# Mutating a nanobody against a PIG-L family deacetylase

Target, a PIG-L family deacetylase from Oscillospiraceae: MSEPLRAMMIGAHPDDVDICTCGITKRLVSKGCIVRFVSMTTGNAGHQTMRGEELIKTRVAEAQKSAAYLGATYEILPFDDGRLTPSLEARETLMRTIRNFKPDVIFTNRACDYHPDHRATGQLVQDCSYLMGVPAICPDTPVLRKTPTILYWADGFTDPKPFRSDFARPADDDRETLFHVECCHASQFLDWLPWADDHVDLAGKTHEERVEYLRSTFNWDRGDVDEDVLACLTRQYGAEFAKTVRFAESWQVSEYGAPVSDALKELLIGLD

Starting nanobody, numbered sequentially along its chain: EVQLVESGGGLVQAGGSLRLSCVASGINISNDQLAWYRQPPGNERDWVATILLDITTYADSVKGRFTVSRDNAKNTLYLQMNSLEPEDTATYYCWDNIYDIWGQGTLVTVSS

Structure prediction before any mutation:
Amino acid sequence: MSEPLRAMMIGAHPDDVDICTCGITKRLVSKGCIVRFVSMTTGNAGHQTMRGEELIKTRVAEAQKSAAYLGATYEILPFDDGRLTPSLEARETLMRTIRNFKPDVIFTNRACDYHPDHRATGQLVQDCSYLMGVPAICPDTPVLRKTPTILYWADGFTDPKPFRSDFARPADDDRETLFHVECCHASQFLDWLPWADDHVDLAGKTHEERVEYLRSTFNWDRGDVDEDVLACLTRQYGAEFAKTVRFAESWQVSEYGAPVSDALKELLIGLD
Amino acid sequence: EVQLVESGGGLVQAGGSLRLSCVASGINISNDQLAWYRQPPGNERDWVATILLDITTYADSVKGRFTVSRDNAKNTLYLQMNSLEPEDTATYYCWDNIYDIWGQGTLVTVSS
């Protein structure tokens, strides 16, 4: 097919997909692929003091900056942060989103996760997989006759089952890009997350001071390749190459999606 | 058939104003995330403004000068552009997130 590959990255909150798929998004866009980010929620609980309309407005603007930087578009769905369930309403909204975009591949998190919204998002994507081919469901949208491939991005959860890296790609060249993406989500990486996770209050600091804080804690060179990813890289590229990789993105193929085509595999793991 | 159709573009001098319209047909846009994008000549498509749950958000380059609004009775999205600058010259597109459809665009040219 001469049409560009269409990829949809589906997460729970503004920033999830940008952070988790930064490297593969950069590659897909560079190859002429069309990339769409989806956040199931507005992210309207993700701040220690900012709330409601002000927080939604802030998070939408940050998401649009990140998408523009990466060459993607960003859909933000109207569900509330911390309150997402795999409800019929959420499933039908996501179904329409998927059918109208017509992705060849979906990236999302597993339903094995610490955050209830992440678990709900993973389940909602799985719920849509078979049903998007059923014409009677959401009949106001065109049915997808071809189920997309579904890939889970990496996580560290082991209960009920560890993540399995079916494919992995070096991401050593994407660190500056990821840092920039984190800075786009200023309310999160320069404010909320330091407060929530590091117990550091950056209120009253200048923007430059907050950026320098993030720069000082960012993983520039410690790496993120574990035994599972290393084994995957070794199978793909050989041991000599694999041992040179400090950072990688990896994916688990969902049994609910289509098999990985040769064309998609080349995009995922091909070296230029 | 589902369509978005932009209108209201044209030639205007710097400092002037224009109001763009985007009329939807075949769908009801009342609760959708809607956005305006623009594509300057020879450049990539840039985000301009979004309306979600009647909350409006703007790119820094247009904040204070542009206003997005929606008239549900007319099934129409608007972009009011004031204090126009030559850098605002672009083809302007509307977008509906639910249906993932774009209008064909309307050209705005701002002369100095």

All structures and outcomes here are computed, not measured, with each effect taken from a comparison of predicted interfaces.

## Leu52→Arg + Leu53→Met + Tyr99→Lys

The Leu52→Arg + Leu53→Met + Tyr99→Lys variant is predicted to bind far worse than the starting design. The original residues rest against target Ile76, Pro78 and Asn100, respectively, while the variant cannot be placed reliably. Putting a charge beside nonpolar Ile76 may contribute.

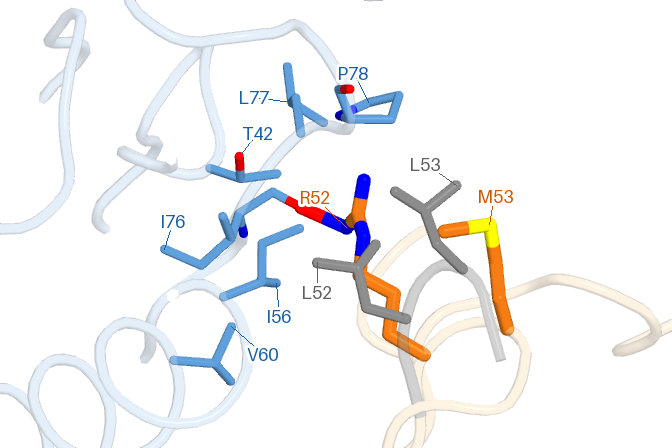
Leu52→Arg + Leu53→Met near target Ile76 and Pro78, with old side chains gray, new ones orange and target residues blue. Here and below, any dashes link polar atoms that lie close in one sampled model; a bond that most other predictions lack is treated as absent in the text.

## Thr50→Gln + Ile55→His

For Thr50→Gln + Ile55→His, the predicted binding verdict is strongly unfavorable. Binder Thr50 touches target Val60, and binder Ile55 lies against helical target residues Glu53, Ile56 and Lys57. Larger polar replacements may fit poorly, although the variant's position is too uncertain to tell.

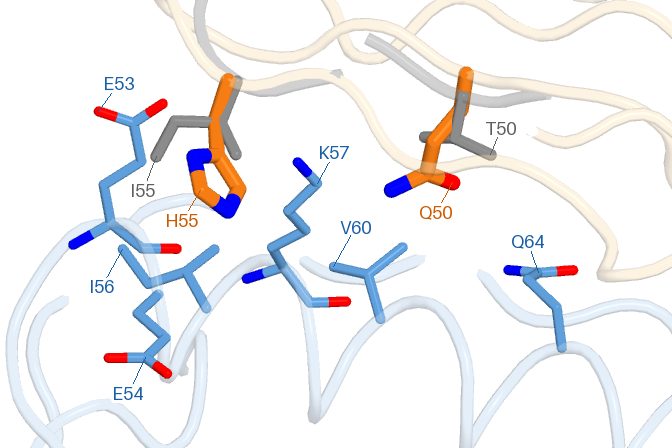
Thr50→Gln + Ile55→His, overlaid on the earlier pose, near target Glu53, Ile56, Lys57 and Val60.

## Ile55→Leu + Asn97→Asp + Tyr99→Ala

Modelled binding with Ile55→Leu + Asn97→Asp + Tyr99→Ala worsens sharply, and no dependable arrangement emerges. Binder Asn97 sits against target Glu75, which could repel an aspartate, while alanine removes the ring that meets target Asn100. No single mutation can be blamed.

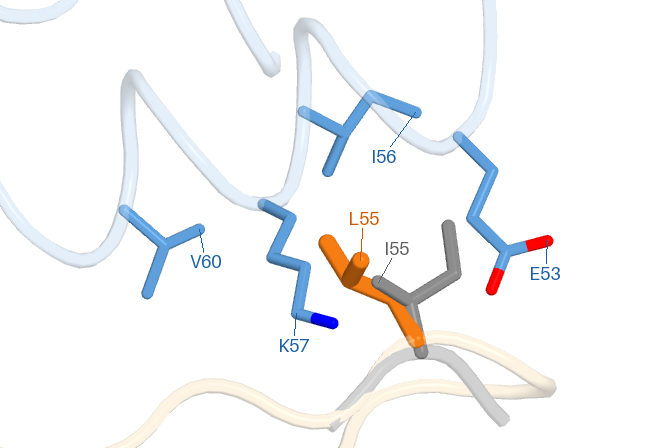
Ile55→Leu, overlaid on the earlier pose, near target Glu53, Ile56 and Lys57.

## Thr56→Tyr + Asn97→His

Given Thr56→Tyr + Asn97→His, predicted binding drops. Binder Thr56 only grazes target Lys57, and binder Asn97 meets target Glu75. The new rings may be hard to accommodate, but without a trustworthy placement the cause remains open.

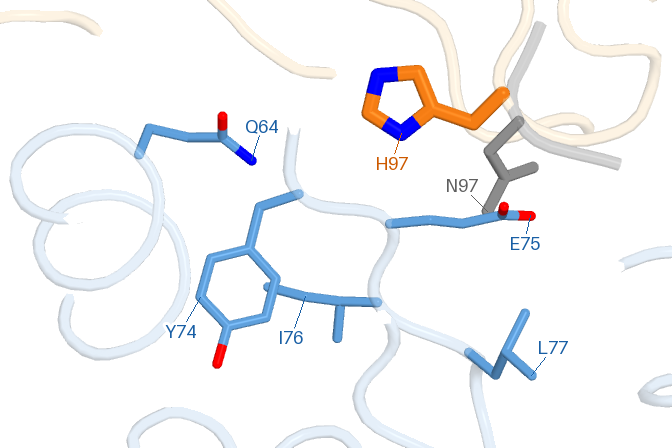
Asn97→His near target Gln64, Tyr74 and Glu75.

## Asp54→Gly + Thr57→Val + Ile98→Lys

Following Asp54→Gly + Thr57→Val + Ile98→Lys, the complex is predicted to be far more stable, and this variant becomes the running best. Valine replaces threonine's hydroxyl with a methyl, keeping contact with target Val60 and Ala61 and adding target Lys57. That plausibly suits this largely nonpolar patch.

Binder Lys98 keeps the backbone hydrogen bond to target Asn100 but loses contact with target Arg96. Binder position 54 has no lasting contact before or after, while binder Asn97 gains a backbone hydrogen bond to target Arg36. Credit belongs to the combination.

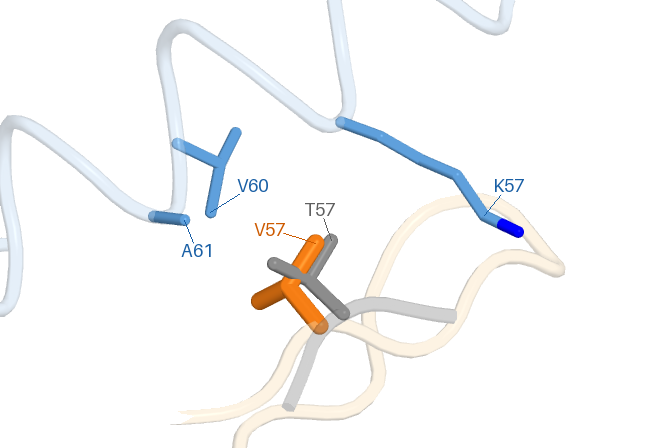
Thr57→Val near target Lys57, Val60 and Ala61.

## Ile55→Ser

The Ile55→Ser variant is expected to bind far worse and has no reliable placement. Small, polar serine probably cannot replace isoleucine's packing against target Ile56 and the hydrocarbon portions of target Glu53 and Lys57.

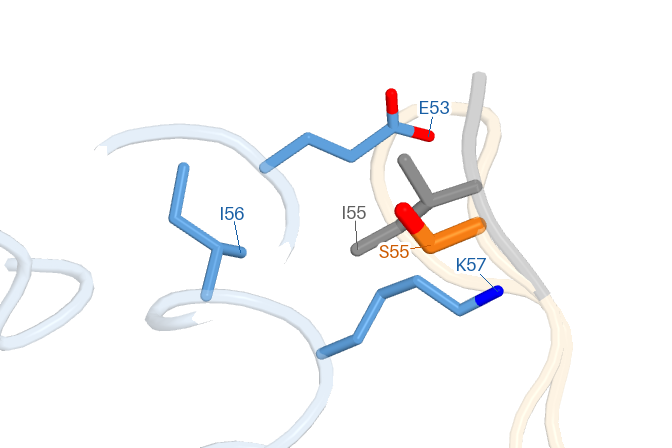
Ile55→Ser near target Glu53, Ile56 and Lys57.

## Leu52→Ile + Gly54→Gln + Asp100→Tyr

For Leu52→Ile + Gly54→Gln + Asp100→Tyr, the computed verdict is strongly unfavorable. Binder Asp100 forms salt bridges with target Arg6 and Arg36, which neutral tyrosine cannot reproduce. That is a plausible cause, but the docking is uncertain and the other mutations may contribute.

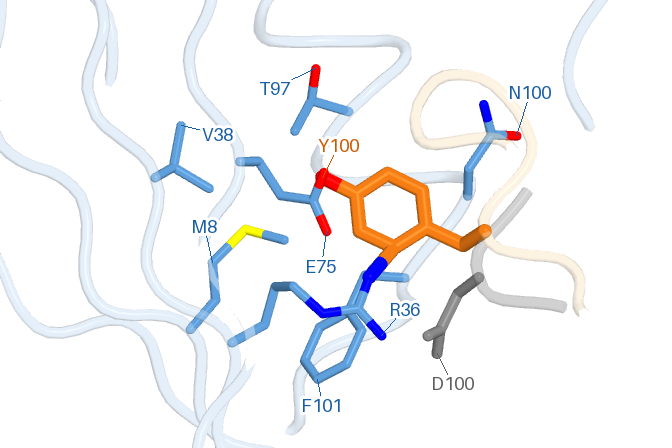
Asp100→Tyr near target Arg36, Glu75 and Phe101.

## Gln33→Phe

Predicted binding with Gln33→Phe worsens greatly, leaving no credible pose. Binder Gln33 hydrogen-bonds to the backbone of target Tyr74 and Ile76. Phenylalanine has no amide to pair with this strand, which probably explains the loss.

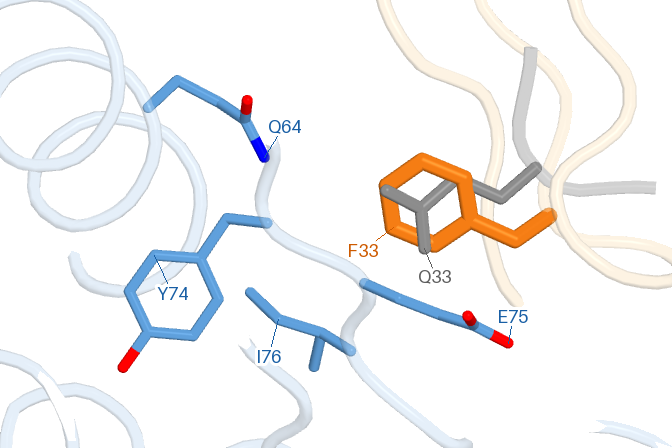
Gln33→Phe near target Tyr74, Glu75 and Ile76.

## Leu52→Ile

Given Leu52→Ile alone, modelled binding stays about level, so the mutation is not kept. Isoleucine retains contact with target Val60 and also reaches target Ile76. Either isomer seems acceptable, which points to Gly54→Gln or Asp100→Tyr in the earlier combined loss.

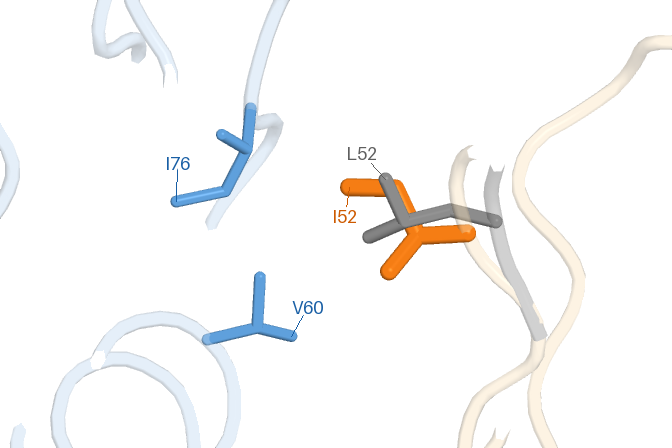
Leu52→Ile near target Val60 and Ile76.

## Gly54→Arg + Asn97→Tyr

Following Gly54→Arg + Asn97→Tyr, the predicted complex is less stable. The arginine gains a salt bridge to target Glu53, and the tyrosine a hydrogen bond to target Gln64. However, binder Leu52 and Leu53 lose contact with target Val60 and Pro78. The new polar contacts may not repay that lost packing.

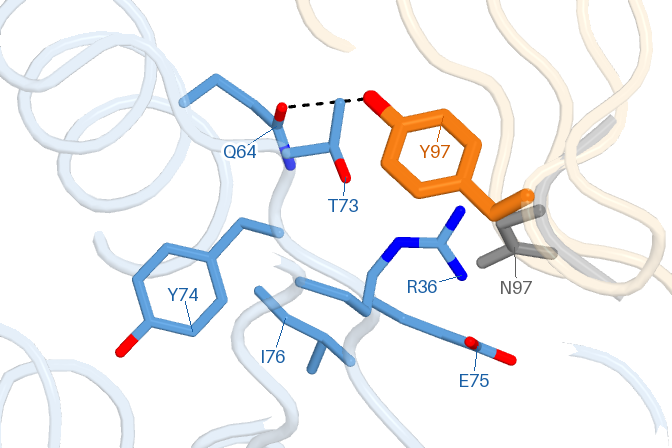
Asn97→Tyr near target Arg36, Gln64, Tyr74 and Glu75.

## Ile55→Leu

The Ile55→Leu variant is predicted to bind far better and becomes the running best. Leucine meets the same target residues, Glu53, Ile56 and Lys57, so its branch point, farther from the backbone, may simply fit better. Elsewhere, binder Asn97 gains a hydrogen bond to target Glu75, and binder Asp60 loses its salt bridge to target Lys65.

The earlier loss involving this mutation probably reflects its companions or the different background.

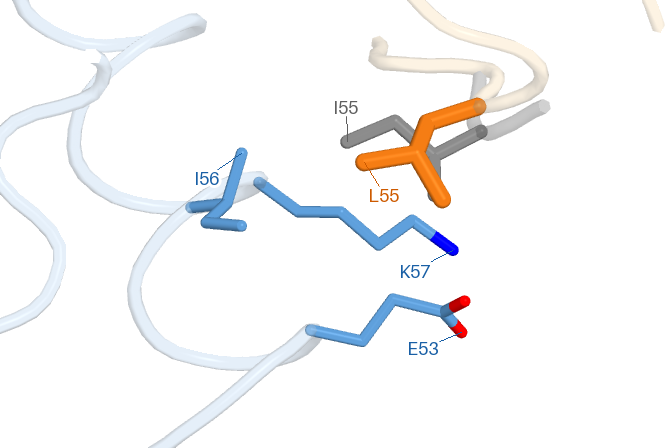
Ile55→Leu near target Glu53, Ile56 and Lys57.

## Gln33→Pro + Thr56→Ser

For Gln33→Pro + Thr56→Ser, the predicted verdict is strongly unfavorable. Proline gives up the hydrogen bonds to the backbone of target Tyr74 and Ile76, whereas serine, like threonine, merely brushes target Lys57. The lost strand contacts are the likelier cause.

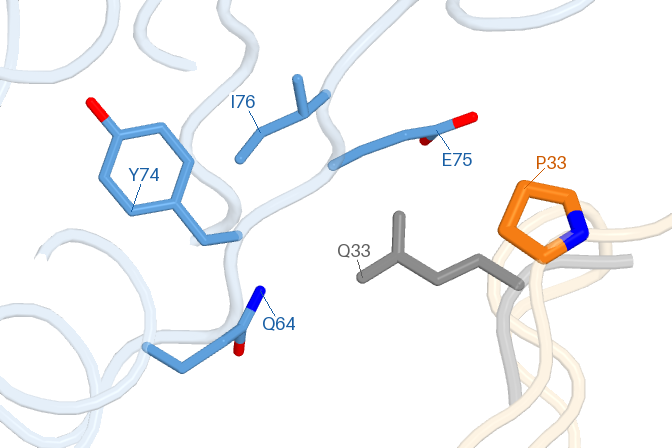
Gln33→Pro near target Tyr74, Glu75 and Ile76.

## Thr50→Ser + Val57→Asp + Asn97→Ser

Computed binding with Thr50→Ser + Val57→Asp + Asn97→Ser worsens steeply, and the placement becomes unreliable. Aspartate brings charge to where valine covers target Val60 and Ala61, and binder Ser97 may be too short to bond with target Glu75. Either could be costly.

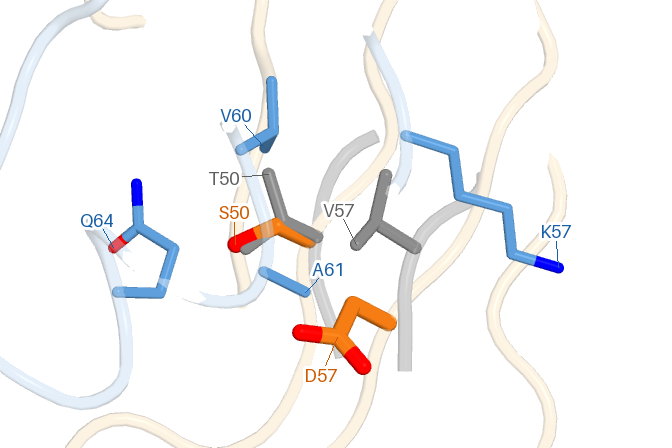
Thr50→Ser + Val57→Asp near target Val60, Ala61 and Gln64.

## Asn28→Asp + Ser30→Ala + Leu52→Ile

Given Asn28→Asp + Ser30→Ala + Leu52→Ile, expected binding stays roughly level, and the running best is unchanged. Binder positions 28 and 30 make no persistent contact in either form. Isoleucine keeps contact with target Ile76 and adds target Val60, without evident benefit.

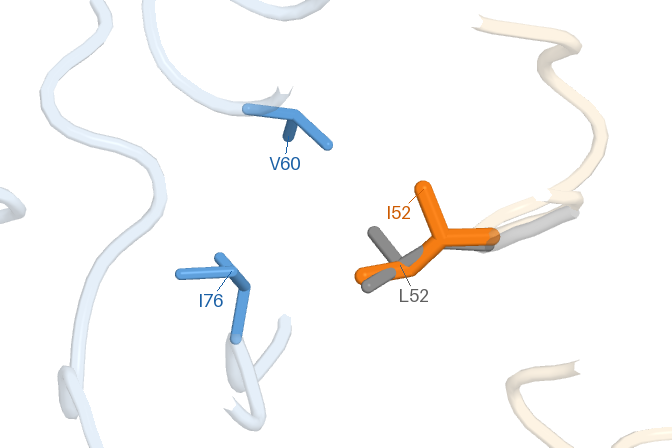
Leu52→Ile beside target Val60 and Ile76.

## Gln33→Val + Asn97→Tyr

Following Gln33→Val + Asn97→Tyr, the modelled complex is far less stable. Valine loses glutamine's strand hydrogen bonds and only skims target Ile76. Tyrosine bonds to target Gln64 and the backbone of target Tyr74, but surrenders asparagine's bonds to target Arg36 and Glu75. Both mutations may contribute.

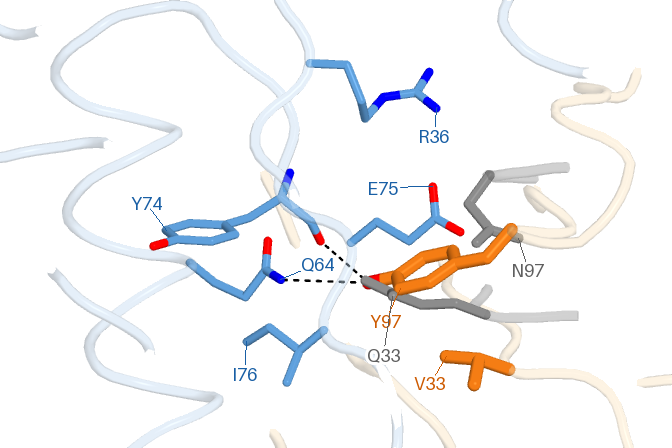
Gln33→Val + Asn97→Tyr near target Arg36, Gln64, Tyr74 and Ile76.

## Leu34→Thr + Tyr99→Glu

The Leu34→Thr + Tyr99→Glu variant is predicted to bind better and becomes the running best. Binder Tyr99 has no stable contact by this stage, whereas glutamate forms a salt bridge with target Lys102 and a backbone hydrogen bond to target Arg6. Binder Asp100 loses its own bridge to that arginine.

Matching the local positive charge probably helps. Binder position 34 makes no steady contact either way, but an indirect effect remains possible.

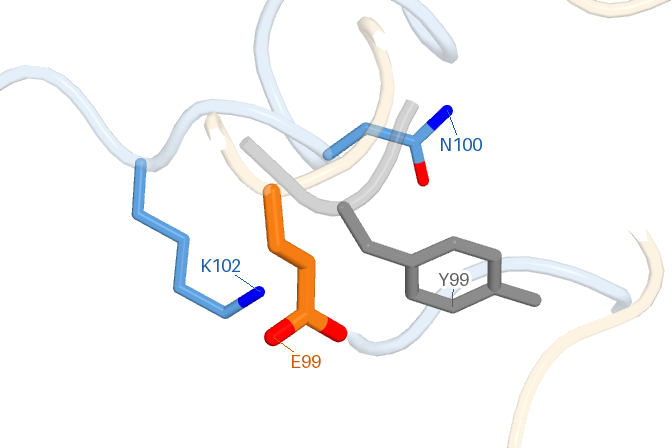
Tyr99→Glu near target Asn100 and Lys102.

## Leu55→Val + Thr56→Ser

For Leu55→Val + Thr56→Ser, the predicted binding verdict is unfavorable. The shorter valine still touches target Glu53 and Lys57 but no longer reaches target Ile56. Binder Thr56, which now makes a backbone hydrogen bond to target Lys57, loses it as serine. Either loss could matter.

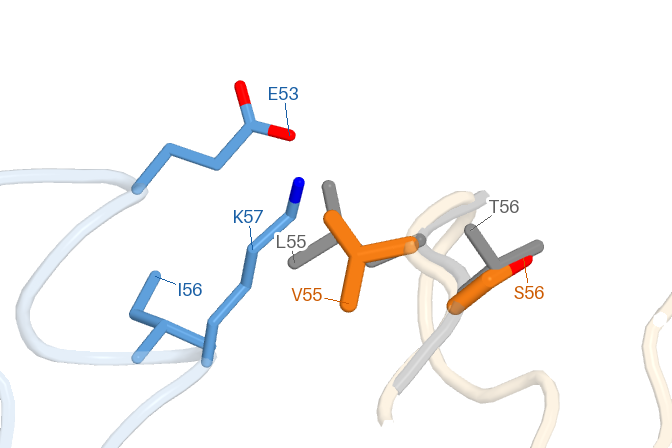
Leu55→Val + Thr56→Ser near target Glu53, Ile56 and Lys57.

## The final design

The overall best carries Leu34→Thr + Asp54→Gly + Ile55→Leu + Thr57→Val + Ile98→Lys + Tyr99→Glu. Its interface is confidently modelled, and it is predicted to bind far better than the starting nanobody.

Final sequence: EVQLVESGGGLVQAGGSLRLSCVASGINISNDQTAWYRQPPGNERDWVATILLGLTVYADSVKGRFTVSRDNAKNTLYLQMNSLEPEDTATYYCWDNKEDIWGQGTLVTVSS

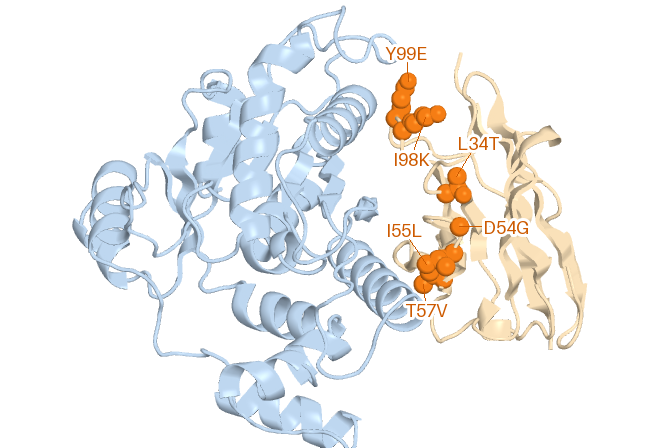
The final complex, with the target pale blue, the binder pale orange and the mutated side chains as orange spheres.

## What this target wants from a binder

Against the target helix spanning Glu53 to Ala61, the predictions favor aliphatic side chains in CDR2. Leucine at binder position 55 is the only improvement shown in isolation. Valine suits position 57, and position 52 accepts leucine or isoleucine.

Along the target's strands and nearby residues, they favor specific polar partners. Binder Gln33 bonds to the backbone of target Tyr74 and Ile76, and binder Asn97 to target Arg36 and Glu75. Acidic residues at binder positions 99 and 100 pair with target Lys102 and Arg36, respectively.

The predictions argue most clearly against replacing binder Gln33 or shrinking position 55. On evidence from combined mutations only, they also disfavor charge at binder positions 52 and 57, replacing Asn97, and losing the acid at position 100.